Designing a minibinder against a viral resolvase

The binder covers the helix at the start of a viral resolvase, where exposed hydrophobic side chains give way to charged ones, beside neighboring loops. All structures and outcomes described here are computed, and none is an experimental measurement.

Target sequence: MIWELHTMLESKIEKDSVAEAKKYGWFSFKVVSPNFRGAPDRAFIKDGMTVYIEYKQLGKKPTPLQSKVHQIFLDHGVTVHIATSVNETMEILNNEVN

Starting binder, 79 residues: SAEAVIERILVLLRKLVDLGAERRSARAFHGPDPKIDREFFRLKRRIRRMVNRALRRFRDDPEARKLLRMAMKIANDTQ

This is the structural model for those sequences.
């Protein structure tokens, strides 16, 4: 039950982040890749920019598989960001615009 | 924010589960330990009060309320 509550809290943070980002013109969608495990949780798109964000509870790290995938993205010049809150999501997105 | 409150409650719930395990271990091998029992039930009451306050605070956030109700169930069911 605690693990389920933890999972639901991460889902709520992601959902609230989507709602907040939408106020500032960001379109987003959940990244689903059945044949590519460890893909980032969500892609945010605005003005030709694409920003990938992985949602984690505070103090949690990406899994080894997720870390490997994030490195592949970085090798191609794309950073996958980690966010643990709505505020952190907005900081990431604002920094990408500037 | 609701998420910050729920995260704090989660931390305390993990402590409650750990303390419950200590309580059960003591009872199994040494008999009831009044100090552990007092700490366990005090923590449970604290968690329940925090959840109730949060439920009053976040009336307009159905998802937060669902998570808070789950937190209350976990607190009540932890032994």
């Amino acid at each position: 039950m605690i693990w389920e509550l933890h999972t639901m809290l991460e889902s709520k943070i992601e959902k609230d982040s989507v709602a907040e980002a939408k106020k500032y013109g960001w379109f987003s969608f959940k990244v689903v890749s059945p044949n590519f495990r460890g893909a980032p949780d969500r892609a945010f798109i605005k003005d030709g920019m694409t920003v990938y964000i992985e949602y984690k509870q505070l103090g949690k790290k990406p899994t080894p598989l997720q870390s490997k995938v994030h490195q592949i993205f970085l090798d191609h010049g794309v950073t996958v960001h980690i966010a643990t809150s709505v505020n952190e999501t907005m900081e990431i997105l604002n920094n990408e615009v500037n | 924010s609701a998420e910050a409150v729920i995260e704090r409650i989660l931390v305390l719930l993990r402590k409650l589960v750990d303390l419950g395990a200590e309580r059960r271990s003591a009872r199994a091998f040494h008999g009831p330990d009044p100090k552990i029992d007092r700490e366990f039930f005090r923590l449970k009451r604290r968690i329940r009060r925090m959840v109730n306050r949060a439920l009053r605070r976040f009336r307009d956030d159905p998802e937060a309320r669902k998570l808070l109700r789950m937190a209350m169930k976990i607190a009540n069911d932890t032994q």

Initially, the binder's first and third helices lie against target Ile2, Leu5, Met8 and Leu9, with salt bridges to target Lys12 and Lys15. Each variant is made from and compared with the current lead, the best design so far. Changes always refer to the binder, and since they come in pairs, explanations are inferences.

1. L13E with A64P ranks far worse, and the model finds no reliable placement for the binder. Binder Leu13, in the first helix, grazed target Ile2 and Leu5, while Ala64, in the third, grazed Lys12. A charge beside hydrophobic residues could be costly, as could a proline that disturbs the helix.

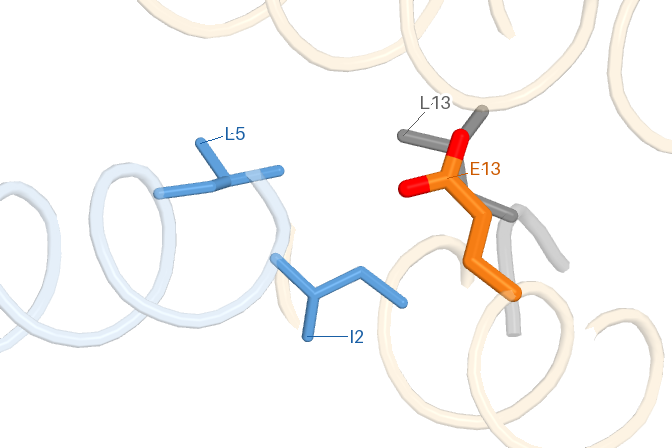
The L13E change near target Ile2 and Leu5, with the old side chain gray, the new one orange and target residues blue. Throughout, dashed lines are the polar contacts of just the one model drawn; the discussion ignores those that don't recur across predictions.

2. A28E with K35R is computed to be unfavorable, leaving the binding arrangement uncertain. Neither binder position, in the first and second helices respectively, had a steady contact with the target, so the contacts do not explain this result.

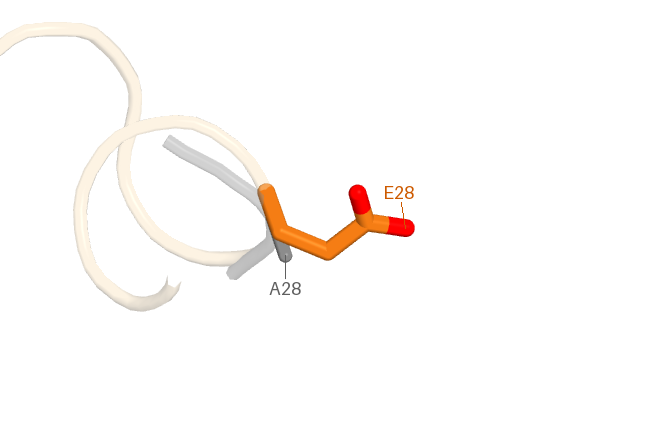
The A28E change, overlaid on the earlier design's pose, with no target residue near enough to draw.

3. E7N with R14E ranks about level and is not kept. In the first helix, Asn7 touches target Leu9 as Glu7 did. Glu14 stays against target Ile2, hydrogen-bonds to His6 and replaces a like-charge approach to Lys60 with a salt bridge. These attractive-looking contacts bring the pair no net predicted gain.

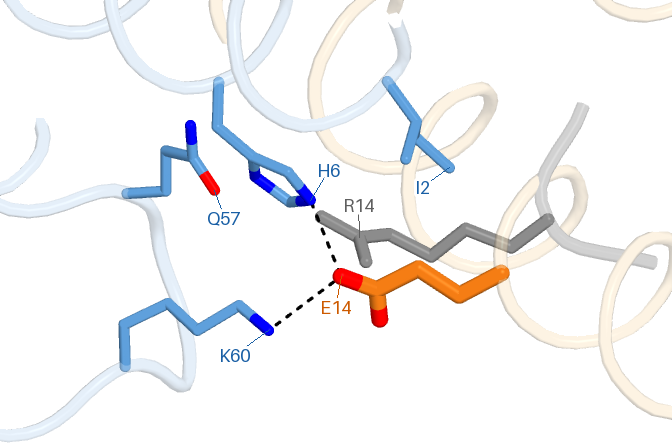
The R14E change with target Ile2, His6, Gln57 and Lys60.

4. For E3Y with I6N, the predicted effect is strongly negative, and no dependable complex emerges. Binder Glu3 lay against target Leu9, Lys12 and Ile13, forming a salt bridge with the lysine, and Ile6 also met Leu9. Tyrosine removes the charge, and asparagine puts a polar group by a hydrophobic surface. Either could matter.

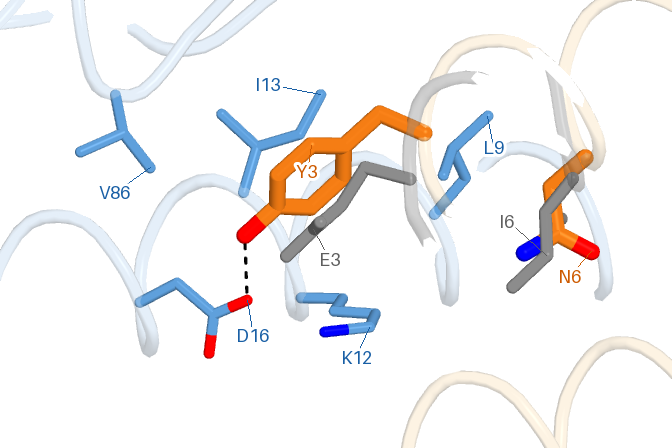
The E3Y and I6N changes with target Leu9, Lys12, Ile13, Asp16 and Val86.

5. E7G with E63D comes out ahead in the prediction and becomes the current lead. Binder Glu7 rested on target Leu9, whereas Gly7 only brushes Leu9 and Gln57. In the third helix, the shorter Asp63 keeps its contact with target Lys12 and the salt bridge to Lys15, though it remains near the like-charged Asp16. Removing a charge beside Leu9 may help, but neither change is isolated.

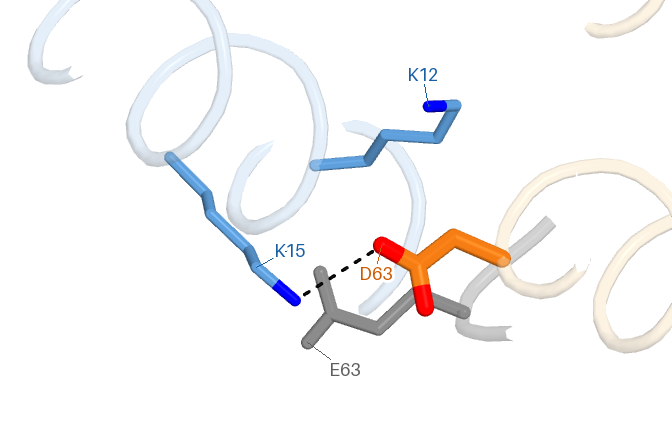
The E63D change with target Lys12 and Lys15.

6. L67M with M70I makes little predicted difference, so the current lead stands. In the third helix, Met67 covers the same target residues as leucine: Leu5, Met8, Leu9 and Lys12. Ile70 keeps target Met8 but gives up Glu4 and Leu5. This face seems to tolerate some reshaping of its hydrophobic partners.

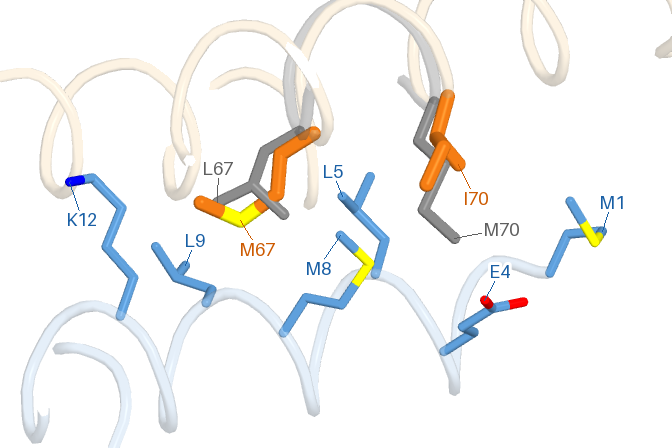
The L67M and M70I changes with target Met1, Glu4, Leu5, Met8, Leu9 and Lys12.

7. L10A with M70W falls far behind in the prediction, with no convincing bound position. Binder Leu10 sat against target Leu5 and His6, and Met70 against Glu4, Leu5 and Met8. Alanine may leave a hollow on one side of Leu5, while tryptophan may crowd the other.

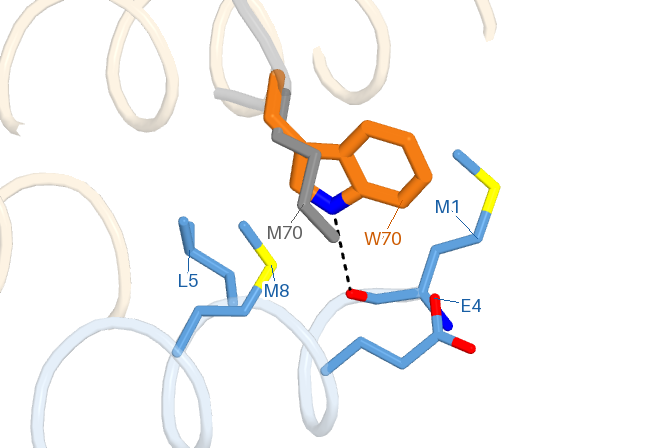
The M70W change with target Met1, Glu4, Leu5 and Met8.

8. A64W with L67M is computed to be favorable, and both changes are carried forward. Where binder Ala64 scarcely reached target Lys12, tryptophan lies against both Lys12 and Leu9. Met67 preserves the leucine's contacts. Binder Glu3 leaves Leu9 and Lys12 to touch Ser85 and hydrogen-bond to the Val86 backbone. Since L67M also appeared in the level variant 6, the added aromatic surface is the likelier cause.

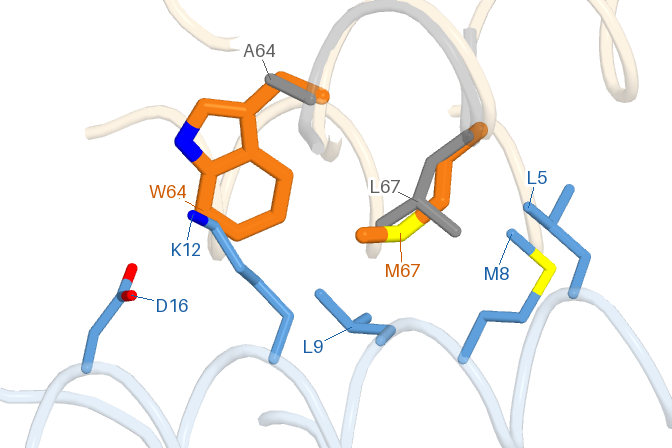
The A64W and L67M changes with target Leu5, Met8, Leu9, Lys12 and Asp16.

9. G7F with L13Q ranks worse. Phe7 reaches target Leu58 in a loop, and Gln13 touches Ile2 as leucine did, but binder Glu3 loses its hold on Ser85 and Val86. The ring may shift the first helix, or glutamine may be too polar for its neighbor.

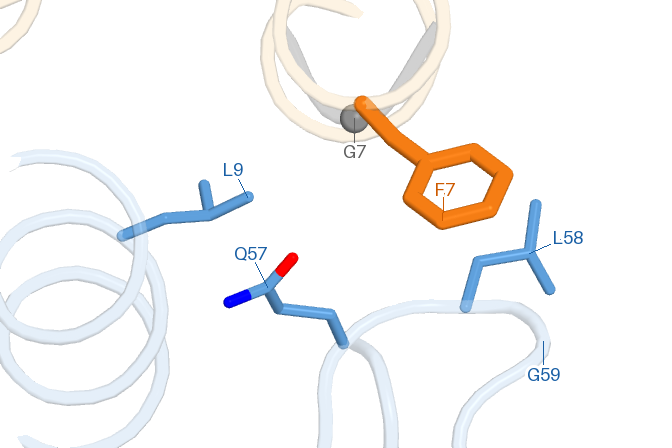
The G7F change with target Leu9, Gln57, Leu58 and Gly59.

10. The predicted effect of E3F with L13V is negative. Phe3 lies against target Leu9, Lys12 and Ile13, but its ring cannot make the glutamate's hydrogen bond to Val86. Val13 still meets target Ile2, while binder Ile6 loses Leu9. The new hydrophobic contacts apparently do not repay these losses.

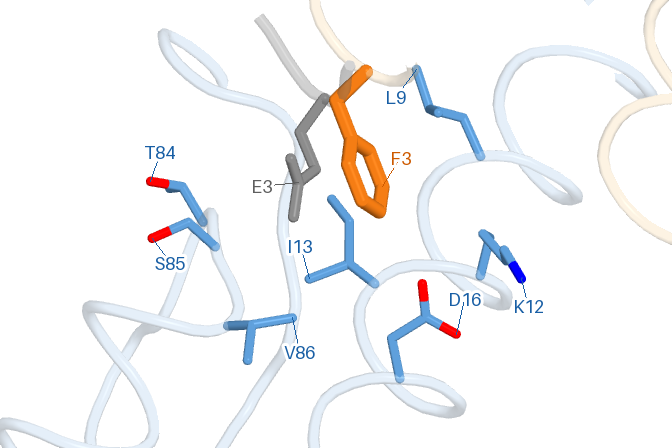
The E3F change with target Leu9, Lys12, Ile13, Asp16, Thr84, Ser85 and Val86.

11. L13Y with D63W is computed to be very unfavorable, and the binder's placement becomes unclear. In the current lead, Asp63 forms salt bridges with target Lys12 and Lys15, which tryptophan cannot supply. Tyrosine may also be too bulky where binder Leu13 meets target Ile2.

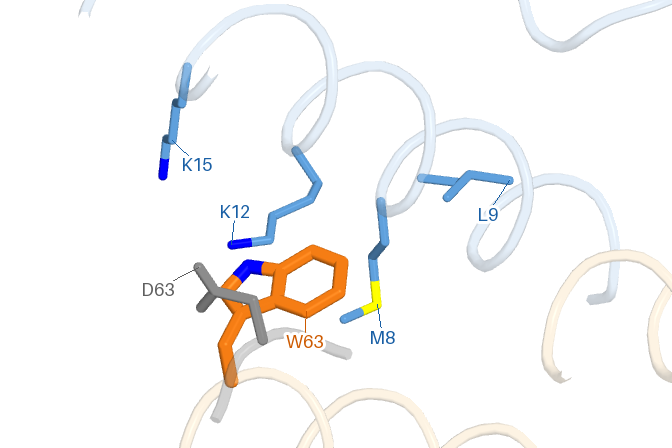
The D63W change with target Met8, Leu9, Lys12 and Lys15.

12. E3K with A71M comes out behind in the prediction. Lys3 keeps target Ile13 and Ser85 but hydrogen-bonds to the backbone of Thr84 instead of Val86. In the third helix, Met71 presses against target Leu5, which alanine only skimmed, and binder Leu13 loses Ile2. Charge reversal or crowding near Leu5 could be responsible.

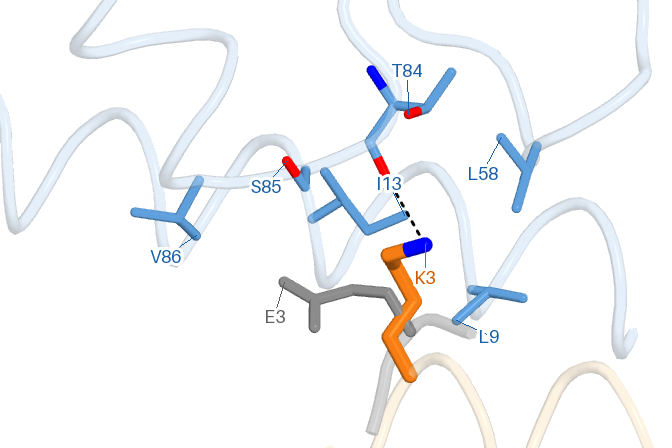
The E3K change with target Leu9, Ile13, Leu58, Thr84, Ser85 and Val86.

13. E3F with M67G ranks much worse. Phe3 touches target Lys12 and Ile13, again without the Val86 hydrogen bond. Met67 spanned target Leu5, Met8, Leu9 and Lys12, whereas glycine only skims the first two. The drop exceeds that of variant 10, which shares E3F, suggesting that emptying this central position is costly.

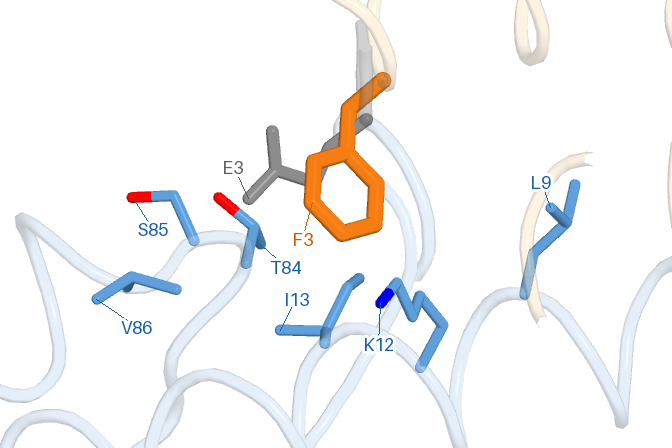
The E3F change with target Leu9, Lys12, Ile13, Thr84, Ser85 and Val86.

14. For I6V with R65V, the predicted effect is positive, making this the current lead. The smaller Val6 remains hydrophobic and keeps the isoleucine's contact with target Leu9. Binder position 65, in the third helix, has no steady target contact before or after. The contacts offer no clear reason for the gain.

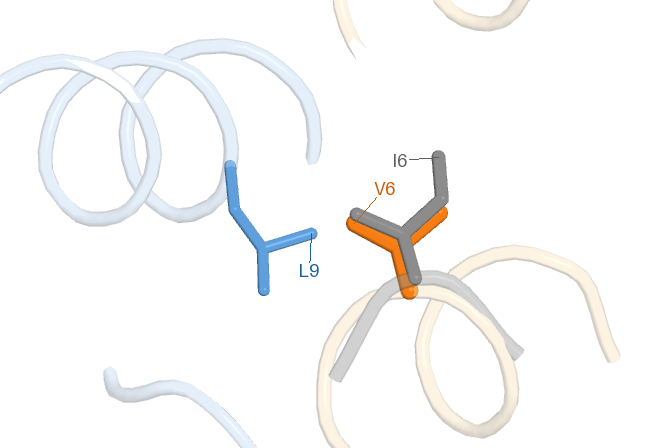
The I6V change with target Leu9.

15. K66I with M70I leaves the ranking essentially unchanged and is set aside. Binder Lys66 lay along target Met8, which the shorter isoleucine only grazes. Ile70 retains the methionine's contacts with Leu5 and Met8, and binder Ile74 regains Leu5. The small loss and gain may offset each other.

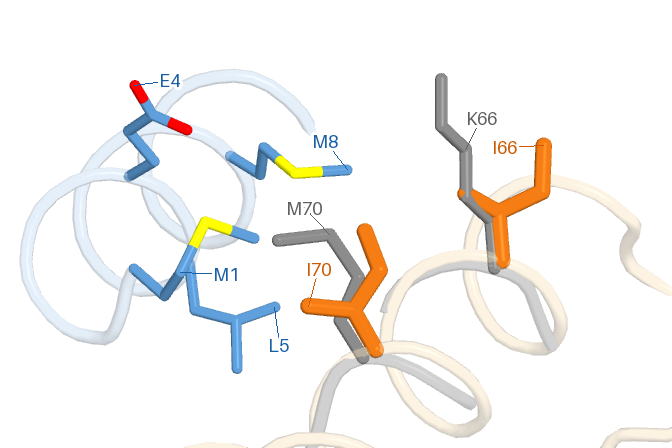
The K66I and M70I changes with target Met1, Glu4, Leu5 and Met8.

16. V11D with M70I ranks better, and both changes are kept. In the first helix, Val11 only brushed target Gln57, while Asp11 hydrogen-bonds to it and forms a salt bridge with Lys60. Ile70 again preserves contact with Leu5 and Met8. Because M70I appeared in two level variants, aspartate's match to the polar loop is the more plausible explanation.

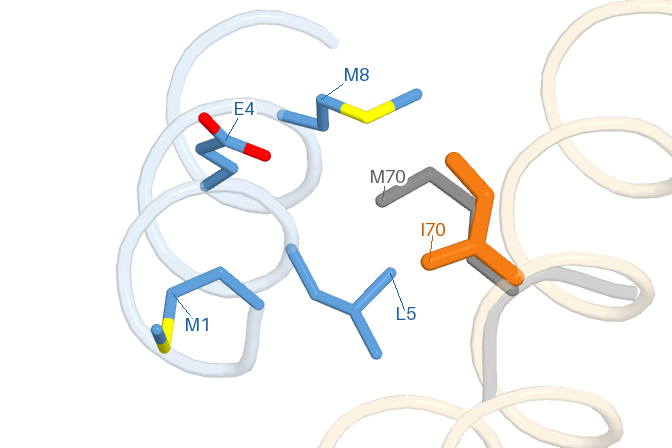
The M70I change with target Met1, Glu4, Leu5 and Met8.

Variant 16 is the best design overall. It ranks far better than the start, has a confidently predicted interface, and carries I6V, E7G, V11D, E63D, A64W, R65V, L67M and M70I.

Final binder: SAEAVVGRILDLLRKLVDLGAERRSARAFHGPDPKIDREFFRLKRRIRRMVNRALRRFRDDPDWVKMLRIAMKIANDTQ

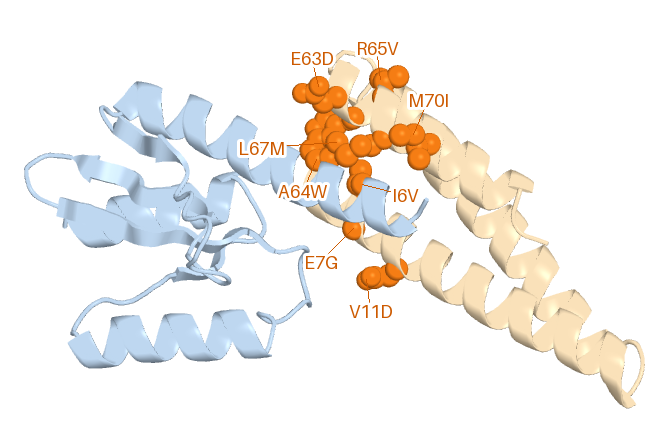
The final complex, with the target pale blue, the binder pale orange and side chains that differ from the start as orange spheres.

The predictions favor a hydrophobic cover for target Ile2, Leu5, Met8 and Leu9. Binder Val6, Leu10, Leu13, Val17, Met67, Ile70 and Ile74 provide it, with Trp64 extending across Leu9 and Lys12. Medium-sized nonpolar side chains suit positions 67 and 70, while position 64 has room for a large ring.

Around that cover, they favor acidic side chains: binder Asp61 and Asp63 by target Lys12 and Lys15, Asp11 by Gln57 and Lys60, and Glu3 by the Val86 backbone. Glycine fits position 7, where the final binder's backbone hydrogen-bonds to target Gln57.

With the caution that every change had a partner, the predictions argue against replacing binder Glu3 or Leu13, stripping the side chain from position 10 or 67, making position 6 polar, putting proline at 64, or placing large aromatics at 7, 63 or 70.